Scientist: The binder covers an acidic surface of strands, helices and loops, dotted with hydrophobic side chains, on a CesT-family type III secretion chaperone from Desulfovibrio.

The target is: MDKKFCFDALAEEGFQPEIDEDGDISFLAGEISLSLILDEEDKDFFSLVCAFEVDDMDQLELFYSAASEASREYRIAKAYIGEIEDECFEIRFCVEGLATPELFRSNLRRYVELLLDMQESVFDACEEDDTDAE

The starting minibinder is: MIEIERIGEDERYAYFLVRVRAGDESLVYRLRVPRDASDETVYRRALKRAKLLFPQKRRYEARLQ

Here is the predicted structure of the unmutated complex.
């Protein structure tokens, strides 16, 4: 799939896509920022990603566990810890795979909804297990 | 400033519309919590979610420059 095809597909679904400084397609689903990343060497590949910065290092182990469980629960999607810094870490959520343009277009909204559901499941789990739940 | 409005429920969750204002920035998002959650729990989770959402939205806007 080429960038214009995917950009137009997002626009047709009612998202307001933009090209960001890295040349990737960026858009909002509600208040959630997502990026659609394509591969110039593999026209079938797509990666739909969102990431969040967590500024509570005490939750790092909890997020590792929640991400692992979410990756086991959701098909074609994964959750994982990204960069870890002294006072924060990144939690990433990704739906990626191989698709023809037709298959991608027909499932685009489903991919977005899957990613959003997975990220909400992880946050729910980490909020249920915070300090006042212990 | 935070405003929380209960907008619905199902057998597992209560749903809220949250409006947060921080200086010139604002968020409007839907929050779900266990149906029997206290008002204090709802408020705390709304704040925690805003702390995740504001930096992400700022990063999104910055990358479009």
């Amino acid at each position: 799939m080429d960038k214009k095809f995917c950009f137009d597909a997002l626009a047709e679904e009612g998202f307001q896509p933009e090209i960001d400084e890295d040349g990737d397609i960026s858009f909002l689903a509600g208040e959630i920022s997502l990026s659609l990343i394509l591969d110039e060497e593999d026209k079938d590949f797509f990666s739909l990603v969102c990431a969040f910065e967590v500024d509570d290092m005490d939750q790092l182990e909890l997020f590792y566990s929640a991400a692992s469980e979410a990756s086991r629960e959701y098909r074609i999607a994964k959750a994982y810890i990204g960069e870890i810094e002294d006072e924060c870490f990144e939690i990433r959520f990704c739906v990626e795979g191989l698709a023809t343009p037709e298959l991608f277009r027909s499932n685009l909204r489903r991919y977005v909804e899957l990613l959003l559901d997975m990220q909400e499941s992880v946050f729910d789990a980490c909020e249920e297990d915070d300090t006042d739940a212990e | 400033m935070i405003e929380i409005e209960r907008i619905g429920e199902d057998e597992r969750y209560a749903y809220f519309l949250v409006r947060v204002r921080a200086g010139d920035e604002s968020l409007v998002y839907r929050l779900r919590v266990p149906r029997d959650a206290s008002d204090e729990t709802v408020y705390r989770r709304a704040l925690k979610r805003a702390k995740l959402l504001f930096p992400q939205k700022r990063r999104y806007e910055a990358r479009l420059q």

Colleague: All structures and binding effects here are computed, not measured. Each round makes substitutions in the baseline, the best design so far, and is judged against it.

Scientist: What does L27N do, in the binder's third strand?

Colleague: It is predicted to be strongly deleterious. Leu27 rests against target Glu31, and the variant has no reliable pose. Polar asparagine may be a poor replacement for that packing.

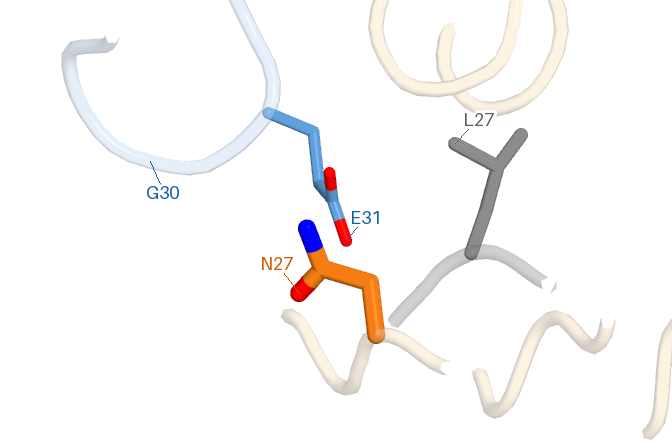
L27N overlaid on the baseline pose, with the old side chain gray, the new one orange and target Gly30 and Glu31 blue. The close-ups each come from a single predicted structure, whose polar contacts are dashed; the text goes by what most predictions agree on, which may be fewer bonds.

Scientist: And Q56F, in the helix?

Colleague: That is computed to be highly unfavorable. Gln56 hydrogen-bonds to the target backbone at Ser33 and Ala51 and touches target Phe52. A phenyl ring cannot make those bonds, which may explain why placement becomes uncertain.

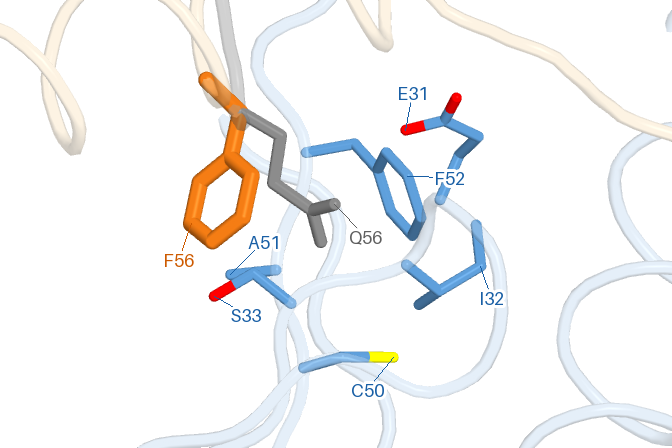
Q56F overlaid on the baseline pose near target Ser33, Ala51 and Phe52.

Scientist: Y60L, a turn further along?

Colleague: Strongly deleterious, by prediction. Tyr60 lies across target Ser26, Phe27, Leu28 and Ser33. Leucine, perhaps too short to span them, yields no dependable pose.

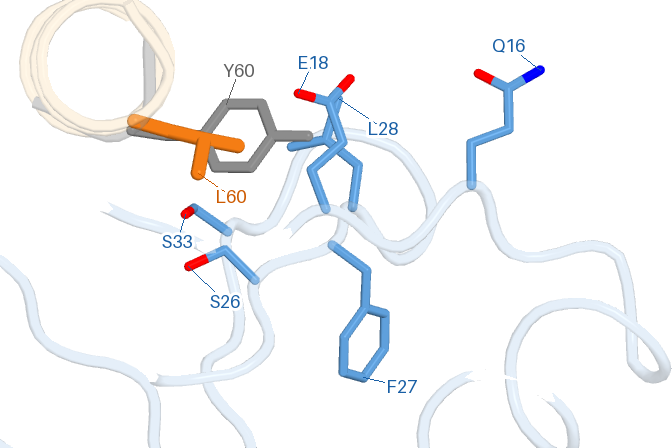
Y60L near target Ser26, Phe27, Leu28 and Ser33.

Scientist: What about R45E+L52A?

Colleague: The pair is computed to be very unfavorable, with no trustworthy pose. On the helix, Arg45 meets target Glu127, while Leu52 covers target Phe52, Val54 and Phe123. Charge repulsion, lost hydrophobic packing or both could be responsible.

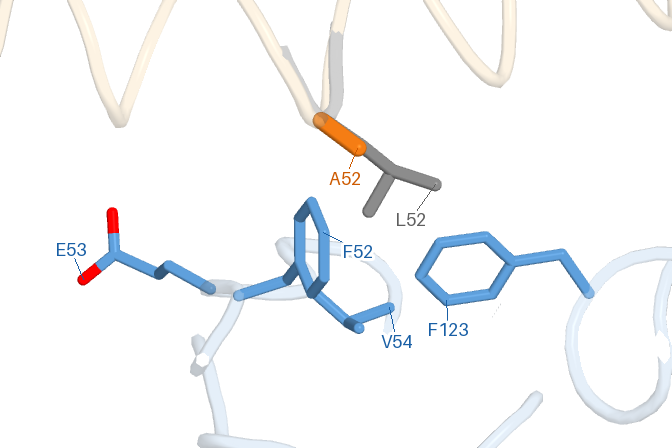
L52A overlaid on the baseline pose near target Phe52, Val54 and Phe123.

Scientist: How does Y60R fare?

Colleague: It is predicted to be beneficial and becomes the baseline. Arginine gives up target Phe27 but still touches Leu28 and Ser33, adding a salt bridge to Glu18 and a hydrogen bond to Ser26. Its long stem apparently preserves packing while its charged tip suits the acidic surroundings. Elsewhere, binder Arg45 gains a bridge to target Glu127, and binder Leu53 meets target Glu31, which loses its bridge to binder Lys57.

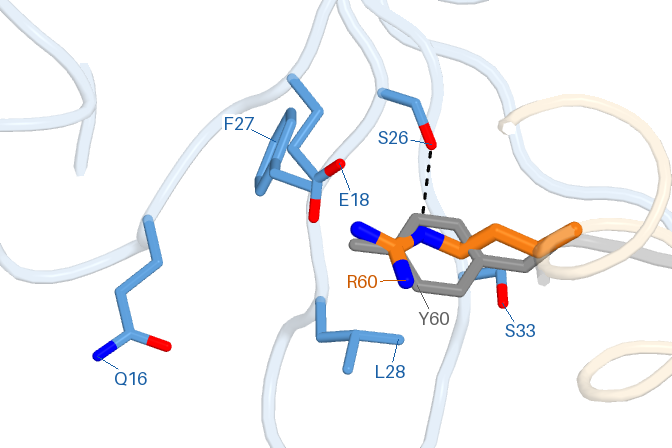
Y60R near target Glu18, Ser26, Leu28 and Ser33.

Scientist: With Arg60 in place, L27I+R49E?

Colleague: That is computed to be highly unfavorable, leaving placement unresolved. Leu27 contacts target Glu31, and helical Arg49 only grazes target Glu120 and Phe123. Glutamate may be repelled there, but isoleucine's share is unknown.

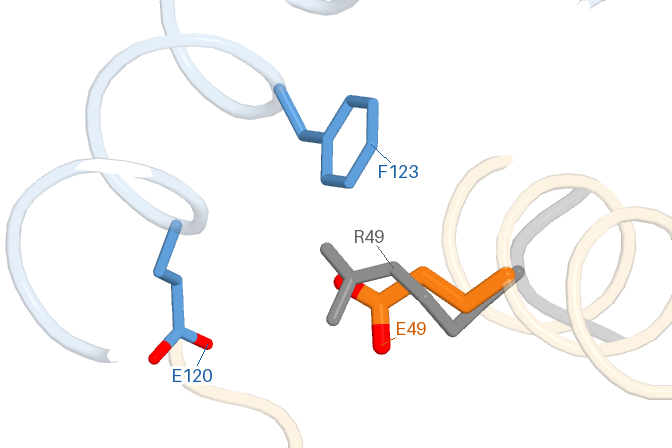
R49E overlaid on the baseline pose near target Glu120 and Phe123.

Scientist: R45M+Q56L?

Colleague: It is predicted to be strongly deleterious, and no credible pose emerges. These nonpolar replacements can reproduce neither Arg45's bridge to target Glu127 nor Gln56's bonds to the target backbone. Either loss could matter.

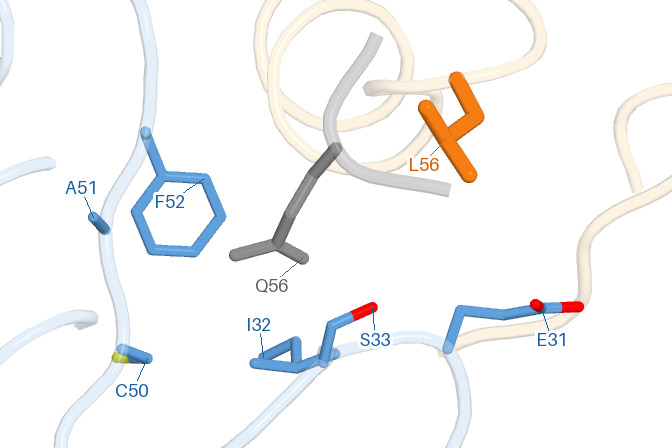
Q56L overlaid on the baseline pose near target Ser33, Ala51 and Phe52.

Scientist: What of R6K+R12E, in the first strand and a loop?

Colleague: They are predicted to be neutral together, so the baseline stays. Neither position steadily touches the target, before or after. Binder Arg63 gains packing against target Asp20, while binder Lys48 loses its bridge to target Asp130.

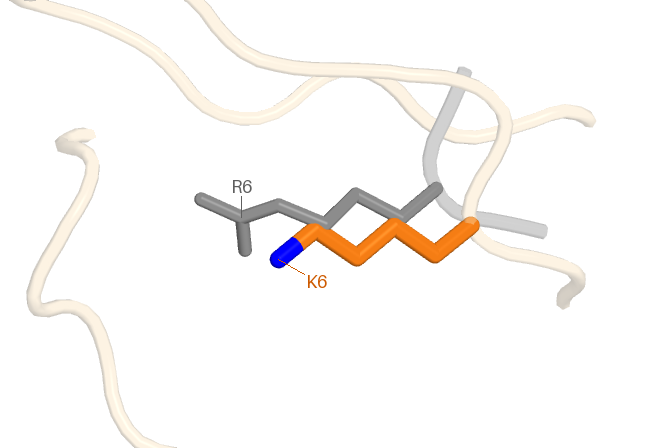
R6K, with no target residue nearby.

Scientist: And V28I+L64I?

Colleague: This round is computed to be unfavorable. Strand position 28 keeps its backbone hydrogen bond to target Glu31. At the helix's end, Leu64 touches target Glu18 and Asp20, whereas isoleucine reaches only Glu18. Its branching may fit less well, though neither substitution is isolated.

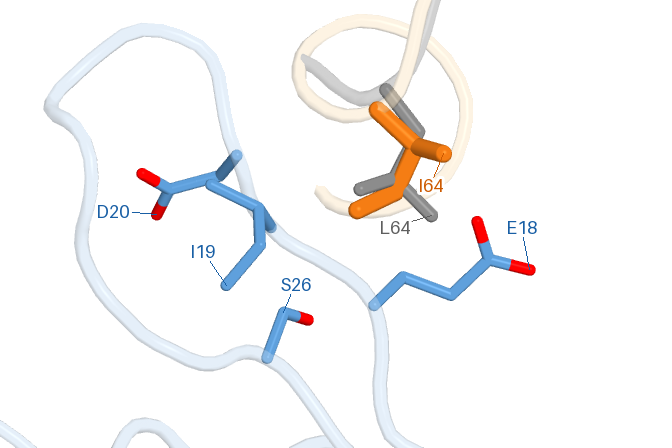
L64I near target Glu18 and Asp20.

Scientist: K57Q, in the helix?

Colleague: It is predicted to be severely deleterious, with no reliable placement. Lys57 only brushes target Glu31 and Ser33, so contacts hardly explain this. Its positive charge may help at a distance.

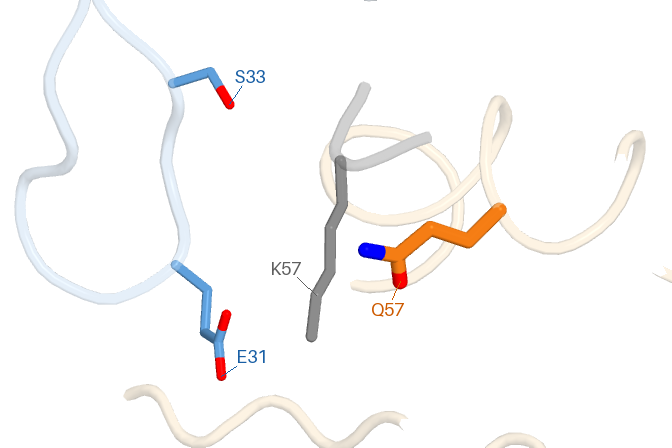
K57Q overlaid on the baseline pose near target Glu31 and Ser33.

Scientist: How about Q56A+R60E?

Colleague: The computed effect is very unfavorable, and the pose is uncertain. Alanine lacks the amide that bonds to the target backbone, and glutamate would face Arg60's former partner, target Glu18, with a like charge. Both are plausible causes.

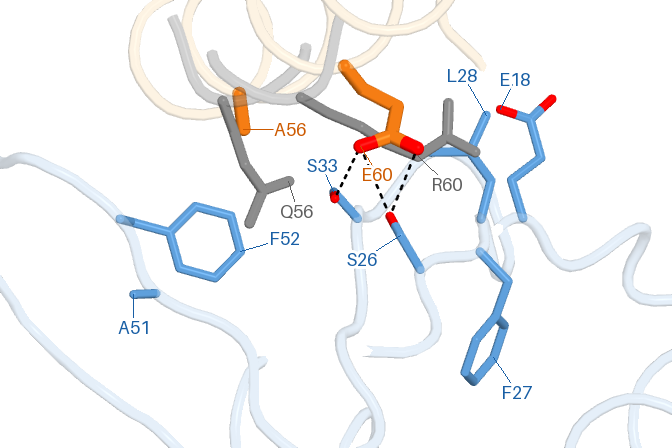
Q56A+R60E near target Glu18, Ser26, Ser33 and Ala51.

Scientist: R6K by itself?

Colleague: That is predicted to be neutral and is not kept. The charge is unchanged, and neither side chain has a lasting target contact.

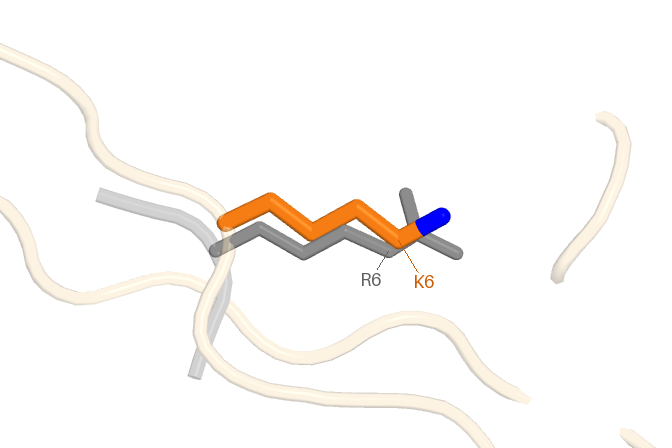
R6K, with no target residue close enough to draw.

Scientist: And Q56L alone?

Colleague: It is computed to be highly unfavorable, so it spoils the modelled pose even without R45M. Leucine offers similar bulk but no side-chain hydrogen bonds to target Ser33 and Ala51, suggesting that the amide matters.

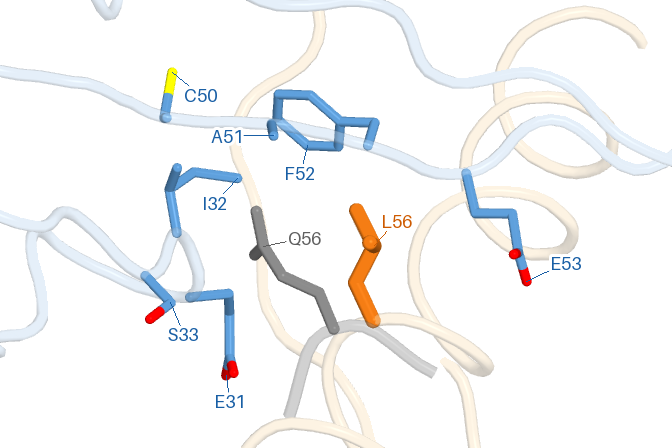
Q56L near target Ser33, Ala51 and Phe52.

Scientist: What does Q56N+L64E do?

Colleague: The combination is predicted to be deleterious. Asparagine retains the bonds to target Ser33 and Ala51, but Glu64 loses leucine's contacts with target Glu18 and Asp20. Repulsion is plausible, although the shorter amide may also cost something.

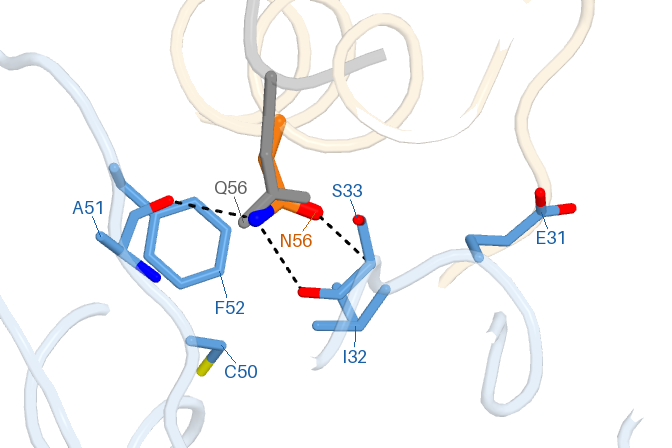
Q56N near target Ser33, Ala51 and Phe52.

Scientist: E40A+R60Y?

Colleague: That is computed to be strongly unfavorable. Tyrosine recovers its original packing but forfeits arginine's bonds to target Glu18 and Ser26, consistent with the Y60R round. Helix position 40 has no steady contact either way, yet its contribution cannot be excluded.

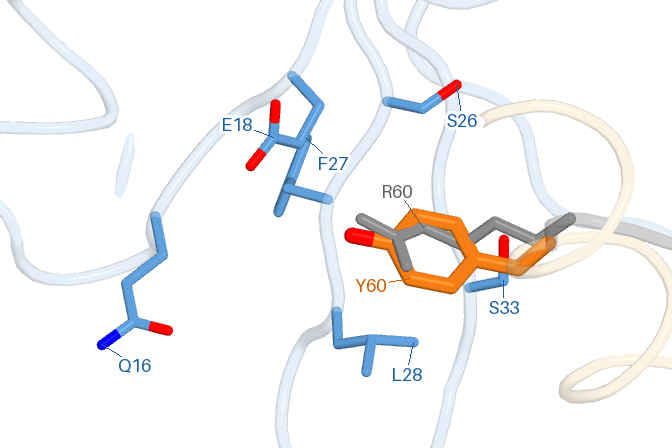
R60Y near target Glu18, Ser26, Phe27 and Leu28.

Scientist: And R12E+L52F?

Colleague: These are predicted to be deleterious together. Position 12 stays out of contact. The new ring at 52 keeps target Val54 and Phe123 but loses target Phe52, hinting that shape matters alongside hydrophobicity, though L52F is not isolated.

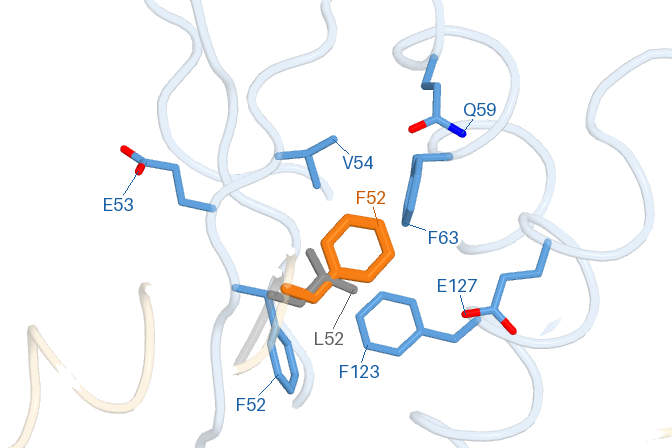
L52F near target Phe52, Val54 and Phe123.

Scientist: How does L64N fare?

Colleague: It is computed to be very unfavorable, giving no dependable pose. Although target Glu18 and Asp20 are acidic, their carbon atoms seem to offer packing that suits leucine better than a small amide.

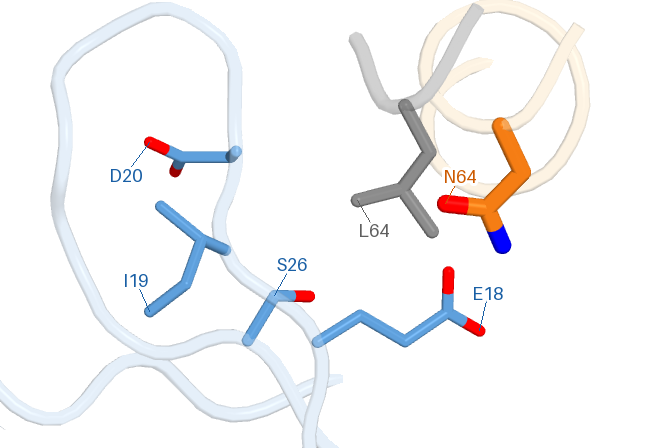
L64N overlaid on the baseline pose near target Glu18 and Asp20.

Scientist: R59Y, in the helix?

Colleague: Strongly deleterious, by prediction, with placement unresolved. Arg59 has no steady partner in the baseline, so contacts give no explanation. Lost positive charge is one possibility.

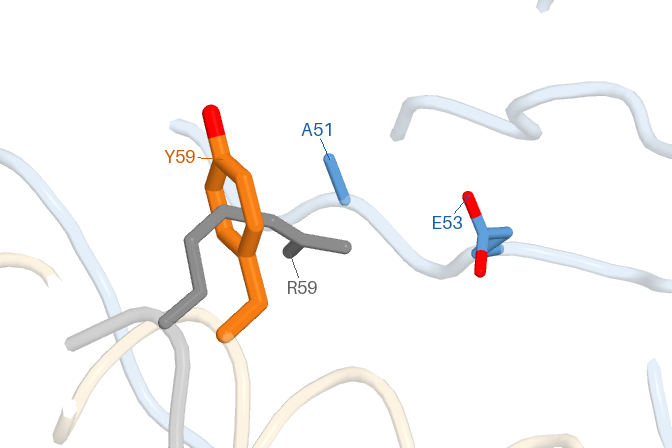
R59Y near target Ala51 and Glu53.

Scientist: What about R6K+P55A?

Colleague: The pair is computed to be favorable, and both are kept. Neither position steadily contacts the target, before or after. R6K alone is neutral, which points to P55A, by itself or with Lys6. Replacing proline may let the helix settle better. Binder Arg44 and Lys51 gain bridges to target Asp129 and Asp55 respectively, and binder Arg49 hydrogen-bonds to target Gln119, while binder Lys48 loses target Asp130.

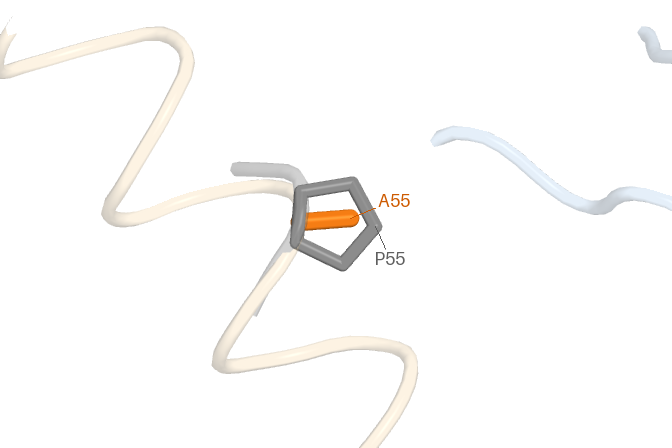
P55A, with no target residue nearby.

Scientist: Which design is best overall?

Colleague: R6K+P55A+Y60R, computed to be far more favorable than the start, with a confidently predicted interface.

Its sequence is: MIEIEKIGEDERYAYFLVRVRAGDESLVYRLRVPRDASDETVYRRALKRAKLLFAQKRRREARLQ

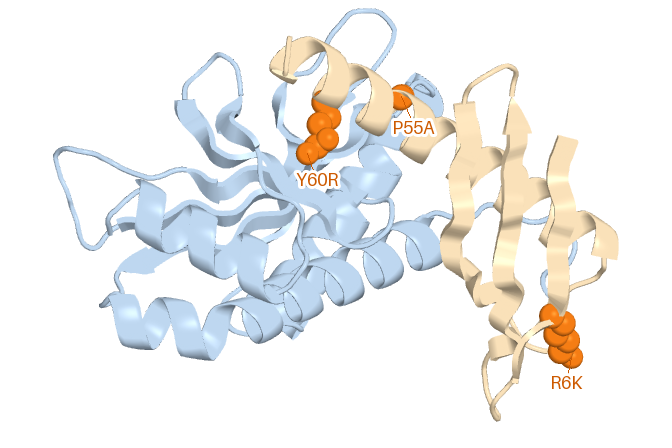
The final complex, with the target pale blue, the binder pale orange and the R6K+P55A+Y60R side chains as orange spheres.

Scientist: So what does this target want from a binder?

Colleague: The predictions favor a positively charged helix with well-fitted anchors. Binder position 56 wants an amide, as in glutamine, for the target backbone at Ser33 and Ala51. Position 60 wants arginine, which both packs and reaches target Glu18. Leucine suits position 52 against target Val54 and Phe123, position 64 against target Glu18 and Asp20, and strand position 27 against target Glu31. Around these, basic residues at binder positions 32, 44, 45, 48, 51, 59 and 63 pair with target acids in the final model.

The predictions argue against hydrophobic replacements at 56, asparagine at 27 or 64, losing the basic residues at 57 or 59, and probably proline at 55. Acids on the helix's contact face and resizing Leu52 also look costly, though that evidence comes only from paired substitutions.